Designing a nanobody against an Acinetobacter ATP-binding cassette domain-containing protein

A tyrosine in a loop, offering both a ring to pack against and a hydroxyl for hydrogen bonds, marks this site on an ATP-binding cassette domain-containing protein from Acinetobacter.

Target sequence: MTQEQQPSIQLHQLTKQFTDQVIFQQINYTWQGTGIFVSSGANGAGKSTLLQMIVGMESLTSGQIYINGHALRQELVAQQLAFVPDIMVAYRFITGREFLAFIASLRQIPMIKALELVDLFAIQTFLDIRFDAMSFGTAKKIMLISAFMSNISILIFDEPTHGLDYKSLQVFQQLLSQAAQNKLILMTCHDLHLQQQLQMKHVDLQDLIGEAA

Starting nanobody: QVQLVESGGGSVQAGGSLRLSCAASGKTSSIQETGWFRQAPGKEREGVAALTHVRNFKYYADSVKGRFTVSLDNAKNTVYLQMNSLKPEDTALYYCAATLVLDLYTDLEEKFDYWGQGTQVTVSA

Predicted structure:
């Protein structure tokens, strides 16, 4: 991070192709500055793929991704970005408390930050349950806490409202609005009402097709 | 680019101890996480213990918590699994596995790209 302190995600000549399908072709685009950005496009088939490439879970066919001006480095992704997937599959056999402690240790932040958010979502009684024994909504809340607790300038959310009840959605909206004041938030979201309420900034991925390198 | 070789398996009576070693060679400085897995006859392979090389965060399956300890010796590029208070149910082929990416999101067995050939542990009653 330079002295300018503005977060950014830059796609440079980004191409992604599966065997018989081109998802992105030579895309050039930059998200710059703080706020809430929604990645949009036809059907959403490429939305999760885009997020997965940005967080290093999916390879690029060609091109480059830059995070805060630095080339994406897979070994450092968890320190460059805070990502919340739609479904927790990685750490199913550990508890929510163990997961939050792991993330806090990895990012060198005090565990009390996580516990404050646990109180806000009112899920204290579920912390010592393993992910594979949690409800979908409880697991989602713990993953969201792991992102909001982080002192990282870029948050990436894949369908973050999926599984949230009404009260939890209100907590999420408050946290999202507060984080957007000093963070770049890139997400997928099907809730059009929420998008309008929070004045999310849209990018249409189809407008990016065919731009010159 | 990474090769893993397990050692230290063998036969032991219930209540005994064994220490397994996972020696890494190749691009060992790129390893971000090492895990131990086991597969008993007729059962699916299951995760046992793992540690991250960054911050040395360790985690264990419920069935082995308090009995097994995972550790890293950076100088020897070796990860150990100290197995104490062994039970017949711990009988299995034990594998180590490594990944070069600290992946918080992919299914546990799917995220490990490099696997050893395994070492047998047999615990008699």
């Amino acid at each position: 991070m330079t002295q300018e302190q503005q977060p950014s995600i830059q796609l440079h000549q980004l191409t992604k192709q599966f065997t018989d399908q081109v998802i992105f072709q030579q895309i050039n685009y930059t998200w710059q500055g703080t706020g809430i950005f929604v990645s949009s496009g036809a059907n959403g088939a490429g939305k999760s793929t885009l997020l997965q490439m940005i967080v290093g879970m999916e390879s690029l066919t060609s091109g480059q991704i830059y995070i805060n001006g630095h080339a994406l480095r897979q070994e450092l992704v968890a320190q460059q970005l805070a990502f919340v997937p739609d479904i927790m599959v990685a750490y199913r056999f550990i508890t929510g408390r163990e997961f939050l402690a792991f993330i806090a240790s990895l990012r060198q932040i005090p565990m009390i930050k996580a516990l404050e958010l646990v109180d806000l979502f009112a899920i204290q009684t579920f912390l010592d349950i393993r992910f594979d024994a949690m409800s979908f909504g409880t697991a989602k809340k713990i993953m969201l806490i792991s992102a909001f607790m982080s002192n990282i300038s870029i948050l990436i959310f894949d369908e973050p409202t999926h599984g949230l009840d009404y009260k939890s959605l209100q907590v999420f909206q408050q946290l999202l609005s507060q984080a957007a004041q000093n963070k770049l938030i890139l997400m997928t979201c099907h809730d059009l009402h929420l998008q309008q309420q929070l004045q999310m900034k849209h990018v249409d991925l189809q407008d990016l097709i065919g731009e010159a390198a | 680019q990474v090769q893993l070789v397990e050692s230290g398996g063998g036969s032991v009576q219930a209540g005994g101890s064994l220490r397994l070693s996972c020696a890494a060679s190749g691009k060992t400085s790129s390893i971000q996480e090492t895990g131990w897995f086991r597969q008993a006859p007729g059962k699916e392979r299951e995760g046992v213990a793992a540690l991250t090389h960054v911050r040395n965060f360790k985690y264990y399956a419920d069935s082995v918590k308090g009995r097994f300890t995972v550790s890293l010796d950076n100088a020897k590029n070796t990860v150990y699994l100290q197995m104490n208070s062994l039970k017949p149910e711990d009988t299995a082929l034990y594998y180590c596995a490594a990944t070069l990416v600290l992946d918080l999101y992919t299914d546990l067995e799917e995220k490990f790209d490099y696997w050893g050939q395994g070492t047998q542990v047999t615990v008699s009653a």

Residues are numbered sequentially, without an antibody scheme. The tyrosine is target Y91, and nearby target F102 and L106 lie on a helix. Structures and outcomes here are computed rather than measured, so each change in binding reflects how favorable a variant's predicted interface looks. Each step alters the binder and is compared with the parent, the best design so far.

1. Q: What does D107->E in CDR3 do? A: Computed binding stays about level, and the parent is kept. D107 only grazes target V89 and A90, whereas the longer glutamate packs against V89, and binder V101 gains contact with target E75. These additions apparently count for little.

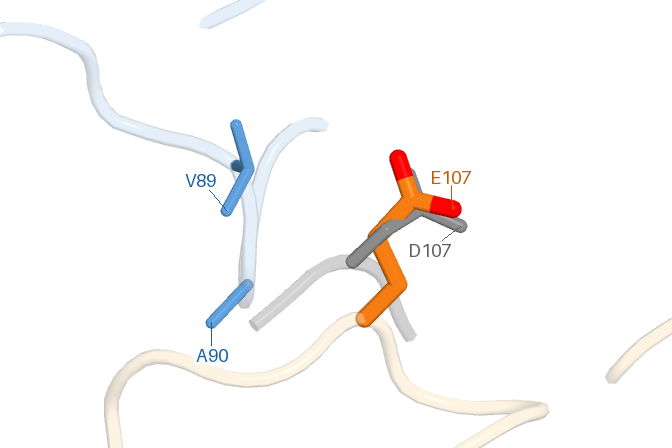
D107->E beside target V89 and A90, with the old side chain gray, the new one orange and target residues blue. Only one of the repeated predictions is pictured each time, with dashes for its possible hydrogen bonds; the description keeps to bonds found in a majority of the models.

2. Q: How does the design fare with F57->L in CDR2 and L108->F in CDR3? A: The modelled interaction gets weaker, so neither is kept. In the parent, F57 rests on target F102 and L108 on target F93. The variant cannot be placed reliably, and this step alone cannot separate the two substitutions.

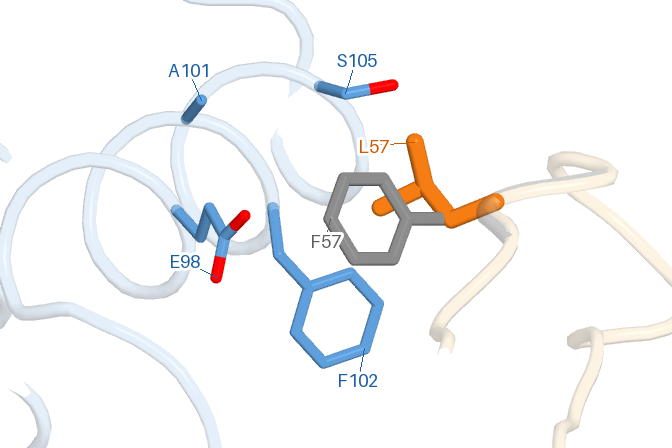
F57->L on the parent's pose, near target A101, F102 and S105.

3. Q: What follows from Y105->R in CDR3? A: Computed binding goes down, and the parent stands. The tyrosine lies against target M57, F83 and P85, all nonpolar. Arginine yields no dependable pose, plausibly because a positive charge is ill suited to that patch.

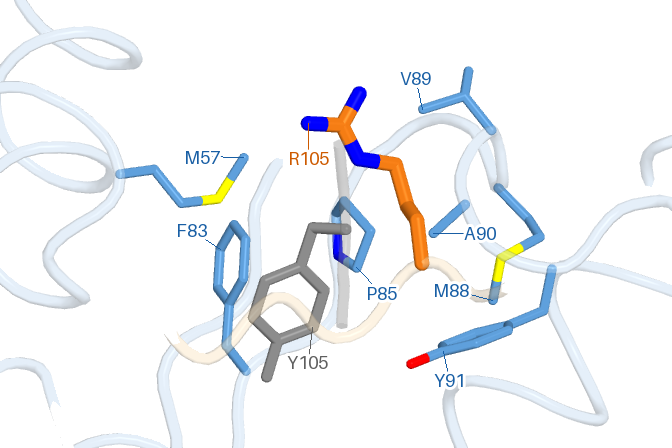
Y105->R on the parent's pose, near target M57, F83 and P85.

4. Q: What about Y105->I at the same position? A: The modelled interaction weakens, and tyrosine stays. Isoleucine is nonpolar like target M57, F83 and P85, yet the variant's placement is uncertain. Hydrophobicity alone seems insufficient here, and the branched shape may fit poorly.

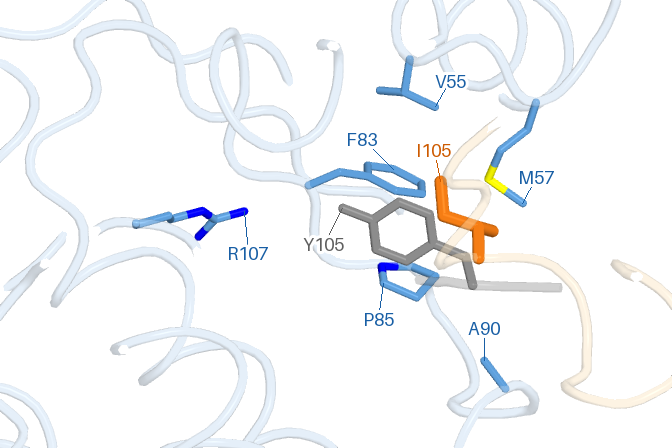
Y105->I on the parent's pose, near target M57, F83 and P85.

5. Q: What happens when CDR2 takes both F57->N and Y59->L? A: Computed binding falls, and both are dropped. The pair removes the rings that meet target F102 (from F57) and target Y91, F93 and I94 (from Y59), and no clear pose emerges. Lost nonpolar packing may be the cause, but neither substitution is tested alone.

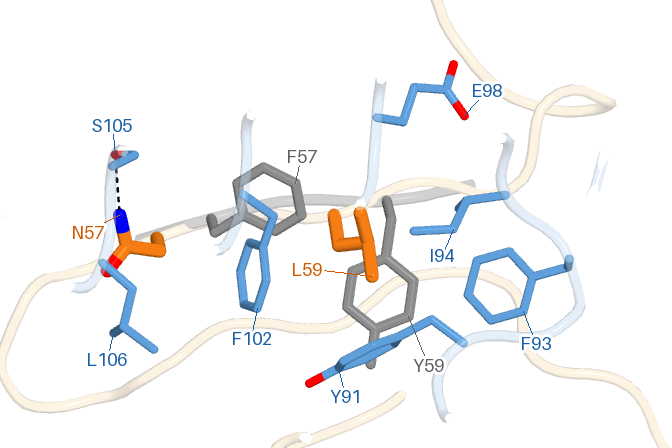
F57->N and Y59->L with target Y91, F93, I94 and F102.

6. Q: What is the effect of E33->S in CDR1? A: The modelled interaction gets weaker, so E33 remains. The glutamate only brushes target Y91, and the serine variant has no trustworthy placement. So light a contact does not explain the loss.

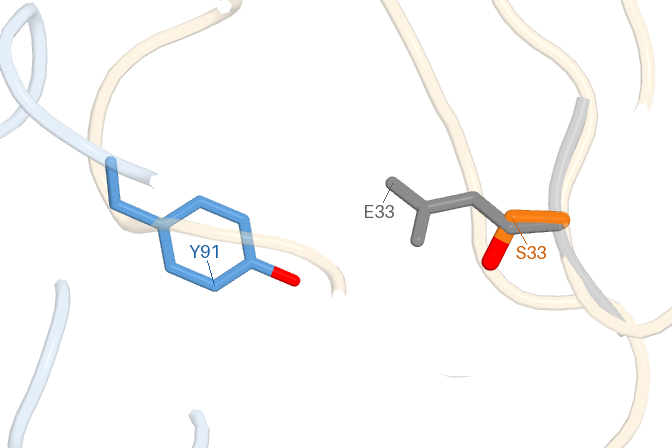
E33->S on the parent's pose, beside target Y91.

7. Q: How does Y59->M in CDR2 fare? A: Computed binding goes up, and this variant becomes the parent. Tyrosine packs against target Y91, F93 and I94, while methionine here keeps Y91 and I94. A flexible nonpolar chain may settle against this loop more comfortably than a rigid ring, though the contacts alone do not show why.

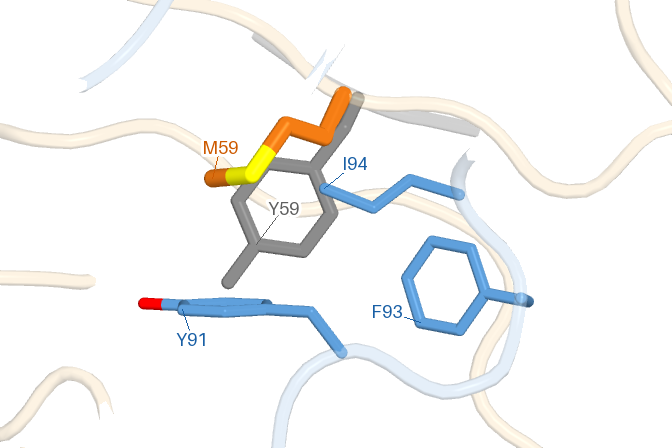
Y59->M with target Y91, F93 and I94.

8. Q: What does Y105->G in CDR3 do to this parent? A: The modelled interaction becomes much weaker, and the substitution is discarded. Y105 here hydrogen-bonds to the backbone of target F83 and packs against F83 and P85. Glycine has no side chain to do either, and the pose becomes uncertain. This parent may depend on those contacts or tolerate a looser loop poorly.

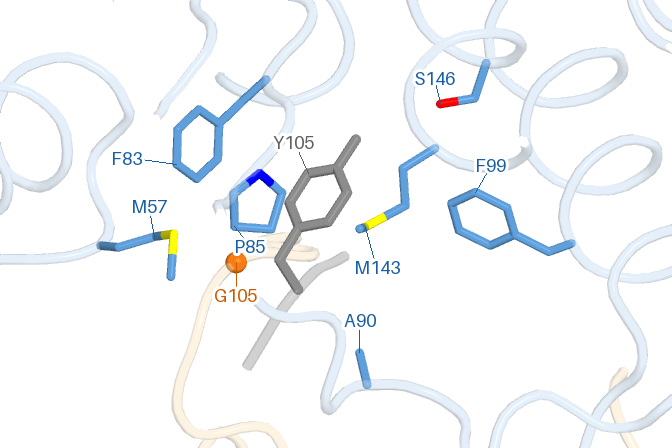
Y105->G on the parent's pose, near target M57, F83 and P85.

9. Q: What comes of L102->Y with K111->S, both in CDR3? A: Computed binding drops sharply, and the parent is retained. Binder L102 sits against target L106, and K111 hydrogen-bonds to target Y91. The variant has no reliable pose. Crowding by tyrosine, the short reach of serine, or both could be responsible.

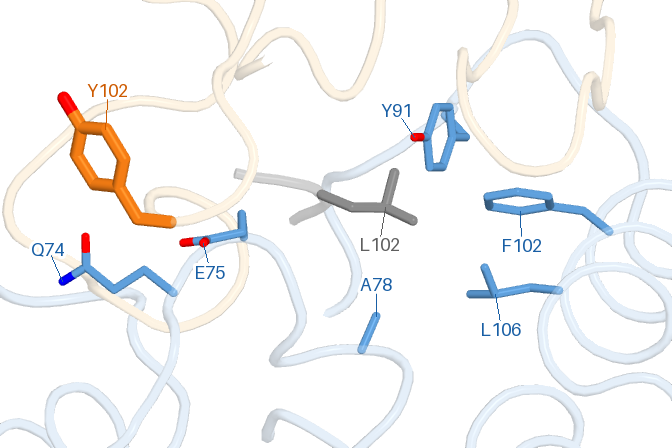
L102->Y on the parent's pose, near target A78, F102 and L106.

10. Q: What does L108->F in CDR3 do alone? A: The modelled interaction gets much stronger, giving a new parent. Like leucine, phenylalanine contacts target Y91 and F93, but its flat ring probably fits these aromatic neighbors better. The gain comes even though binder D107 loses a salt bridge to target R92. This casts suspicion on F57->L in step 2, although the parent there is different.

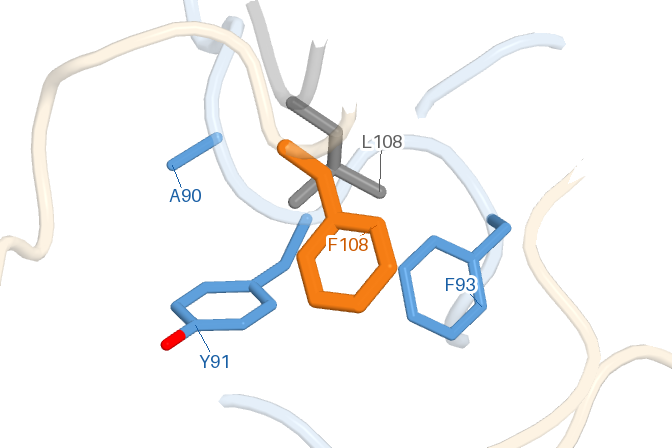
L108->F with target A90, Y91 and F93.

11. Q: What results from T52->I in CDR2 together with Y105->G in CDR3? A: Computed binding rises, and both are carried forward. I52 meets target F102 as threonine does, but with a wholly nonpolar side chain. G105 gives up the packing against target M57 and F83 and merely skims that patch. Elsewhere, binder E33 now packs against target Y91, binder L102 gains target A78 and F102, and binder L104 loses A78. The interface may be resettling, but neither substitution can claim the credit alone. Set beside step 8, this suggests that the effect of glycine depends on the surrounding sequence.

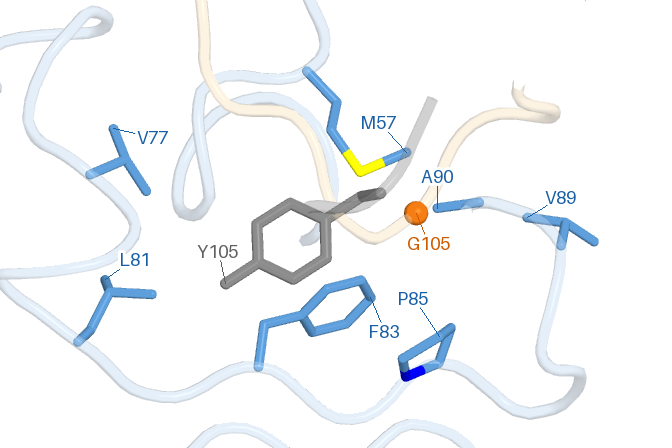
Y105->G with target M57, F83, P85, V89 and A90.

12. Q: How do D107->Y and K111->W fare together in CDR3? A: The modelled interaction weakens greatly, and neither is adopted. D107 hardly reaches target V89 and A90, while K111 hydrogen-bonds to target Y91. With two bulky rings in their place, no dependable pose is found. As in step 9, losing the lysine is a possible cause, but a second substitution clouds the reading.

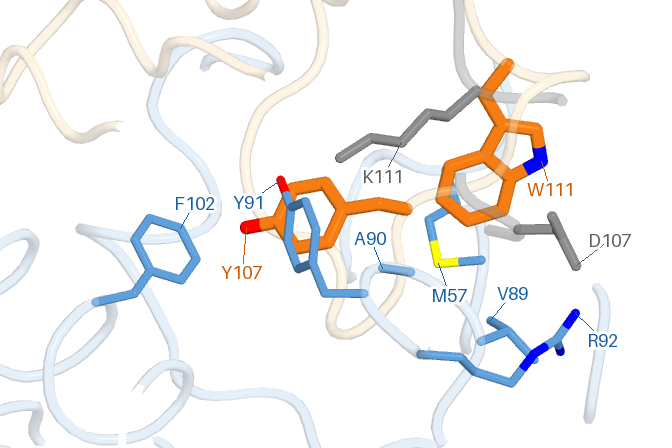
D107->Y and K111->W on the parent's pose, near target V89, A90 and Y91.

13. Q: What does H53->R in CDR2 do? A: Computed binding is essentially unchanged, so the parent stays. Neither residue holds a steady contact with the target, which probably explains the indifference. Binder V54 picks up target L106 without evident benefit.

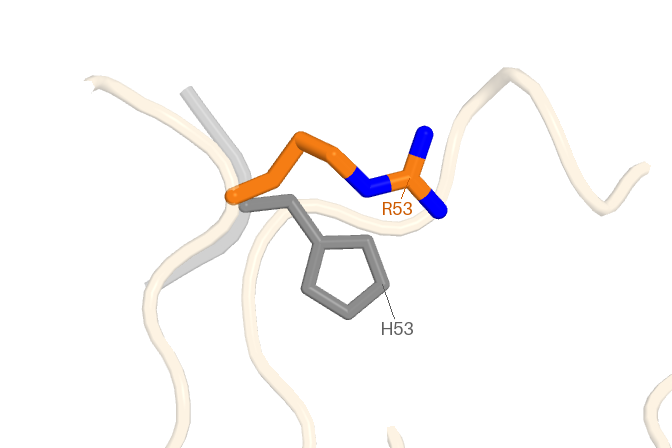
H53->R, with no target residue close enough to be drawn.

14. Q: What follows from R55->I in CDR2? A: Computed binding goes down steeply, and arginine is kept. R55 hydrogen-bonds to target Q108 and packs against it. Isoleucine instead lies on target F102, S105 and L106, while binder M59 and L104 lose target F102 and binder L102 loses target A78. The new nonpolar contacts apparently cannot make up for the lost polar link and disturbed packing.

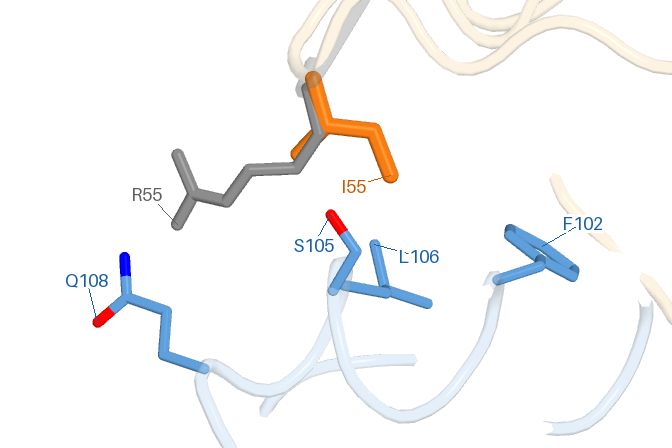
R55->I with target F102, S105, L106 and Q108.

15. Q: What is the effect of G105->N in CDR3? A: The modelled interaction holds about steady, and glycine remains. Asparagine restores packing against target M57 and F83, and binder L104 regains target A78, but binder L102 loses target F102. These shifts may cancel, or the patch may matter little to this parent.

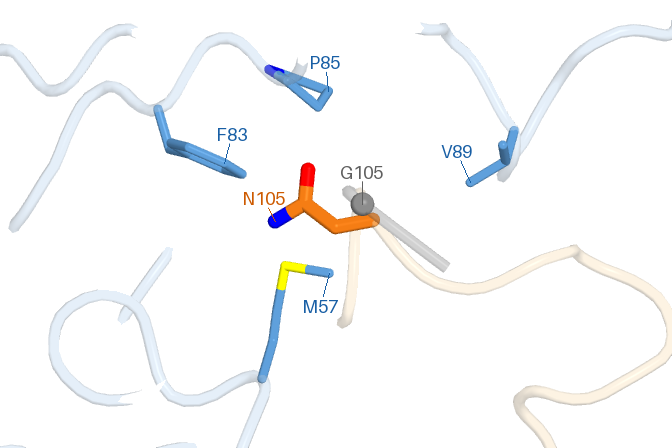
G105->N with target M57, F83, P85 and V89.

16. Q: What happens with R55->K in CDR2 plus D107->Y in CDR3? A: The modelled interaction gets far weaker, and both are set aside. Lysine keeps the charge but loses the hydrogen bond to target Q108, only brushing target S105 and L106. Y107 packs against target V89, which aspartate just grazes, and binder L104 loses target F102. Charge alone may not suffice at position 55, though the tyrosine could share the blame.

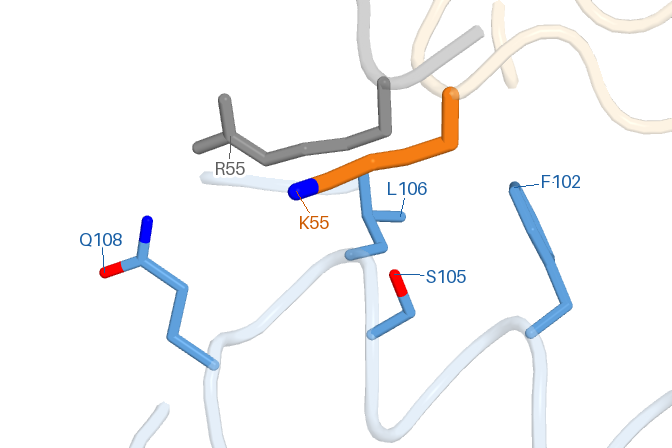
R55->K with target S105, L106 and Q108.

17. Q: How does R55->F in CDR2 fare? A: There is a large fall in computed binding, and the parent stands. A phenyl ring cannot make arginine's hydrogen bond to target Q108, and the variant cannot be placed with confidence. The shared fate of isoleucine, lysine and phenylalanine suggests that this bond matters.

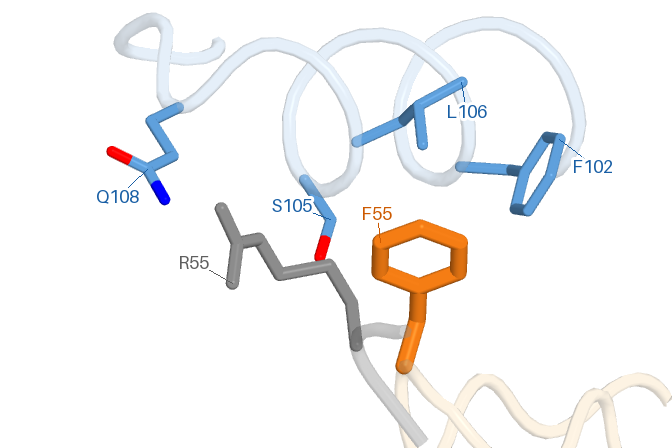
R55->F with target F102, S105, L106 and Q108.

18. Q: What does F57->V in CDR2 do? A: The modelled interaction is much weaker, so F57 stays. The ring spans target A101, F102 and S105, whereas valine reaches only F102, and binder M59 loses target F93. Valine is probably too small to cover this face of the helix, in keeping with the losses that accompany leucine and asparagine here.

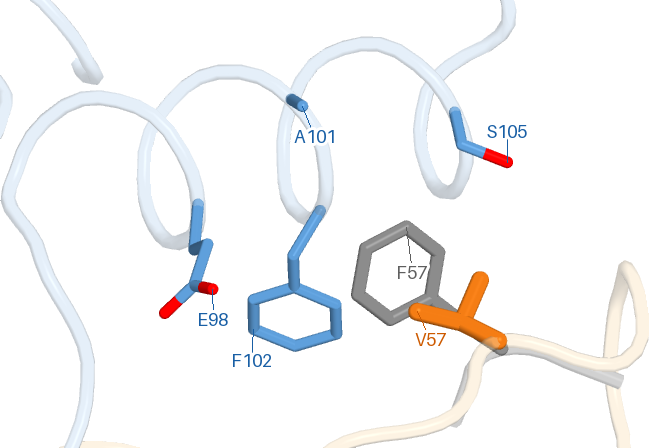
F57->V with target A101, F102 and S105.

The best design overall comes from step 11 and carries T52->I, Y59->M, Y105->G and L108->F. Its computed binding is far stronger than that of the starting nanobody, and its interface is predicted with confidence.

Final nanobody: QVQLVESGGGSVQAGGSLRLSCAASGKTSSIQETGWFRQAPGKEREGVAALIHVRNFKMYADSVKGRFTVSLDNAKNTVYLQMNSLKPEDTALYYCAATLVLDLGTDFEEKFDYWGQGTQVTVSA

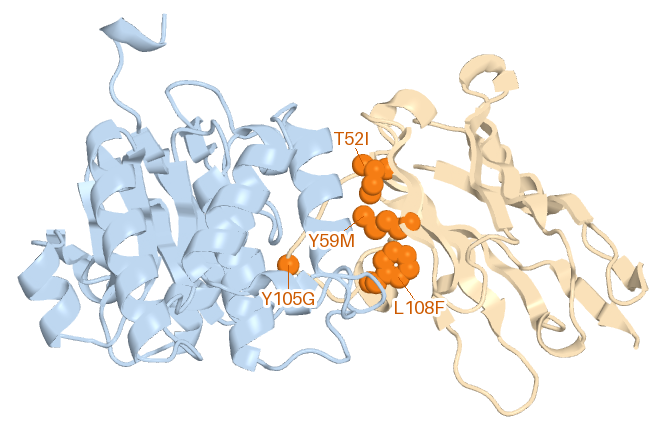
The final complex, with the target pale blue, the binder pale orange and side chains that differ from the start as orange spheres.

The predictions favor a binder that covers two nonpolar patches. On the target loop around Y91 and F93, they prefer phenylalanine at binder position 108, which also makes a backbone hydrogen bond with target V89, and flexible methionine at 59. On the target helix around F102, they prefer the large ring of binder F57, accompanied by nonpolar I52, L102 and L104.

Among polar residues, the predictions favor binder R55 reaching target Q108, and binder E33 and K111 hydrogen-bonding to target Y91, although K111 is only ever changed alongside another residue. Salt bridges from binder D62 and K65 to target R130 and E98, respectively, are present but untested.

The models disfavor replacing binder R55, shrinking F57 or E33, and the paired substitutions that remove K111. Binder position 105 depends on context: tyrosine is preferred in the early parents, while glycine and asparagine serve about equally once I52 and F108 are present. Added contact, as with E107 or N105, does not by itself raise predicted binding.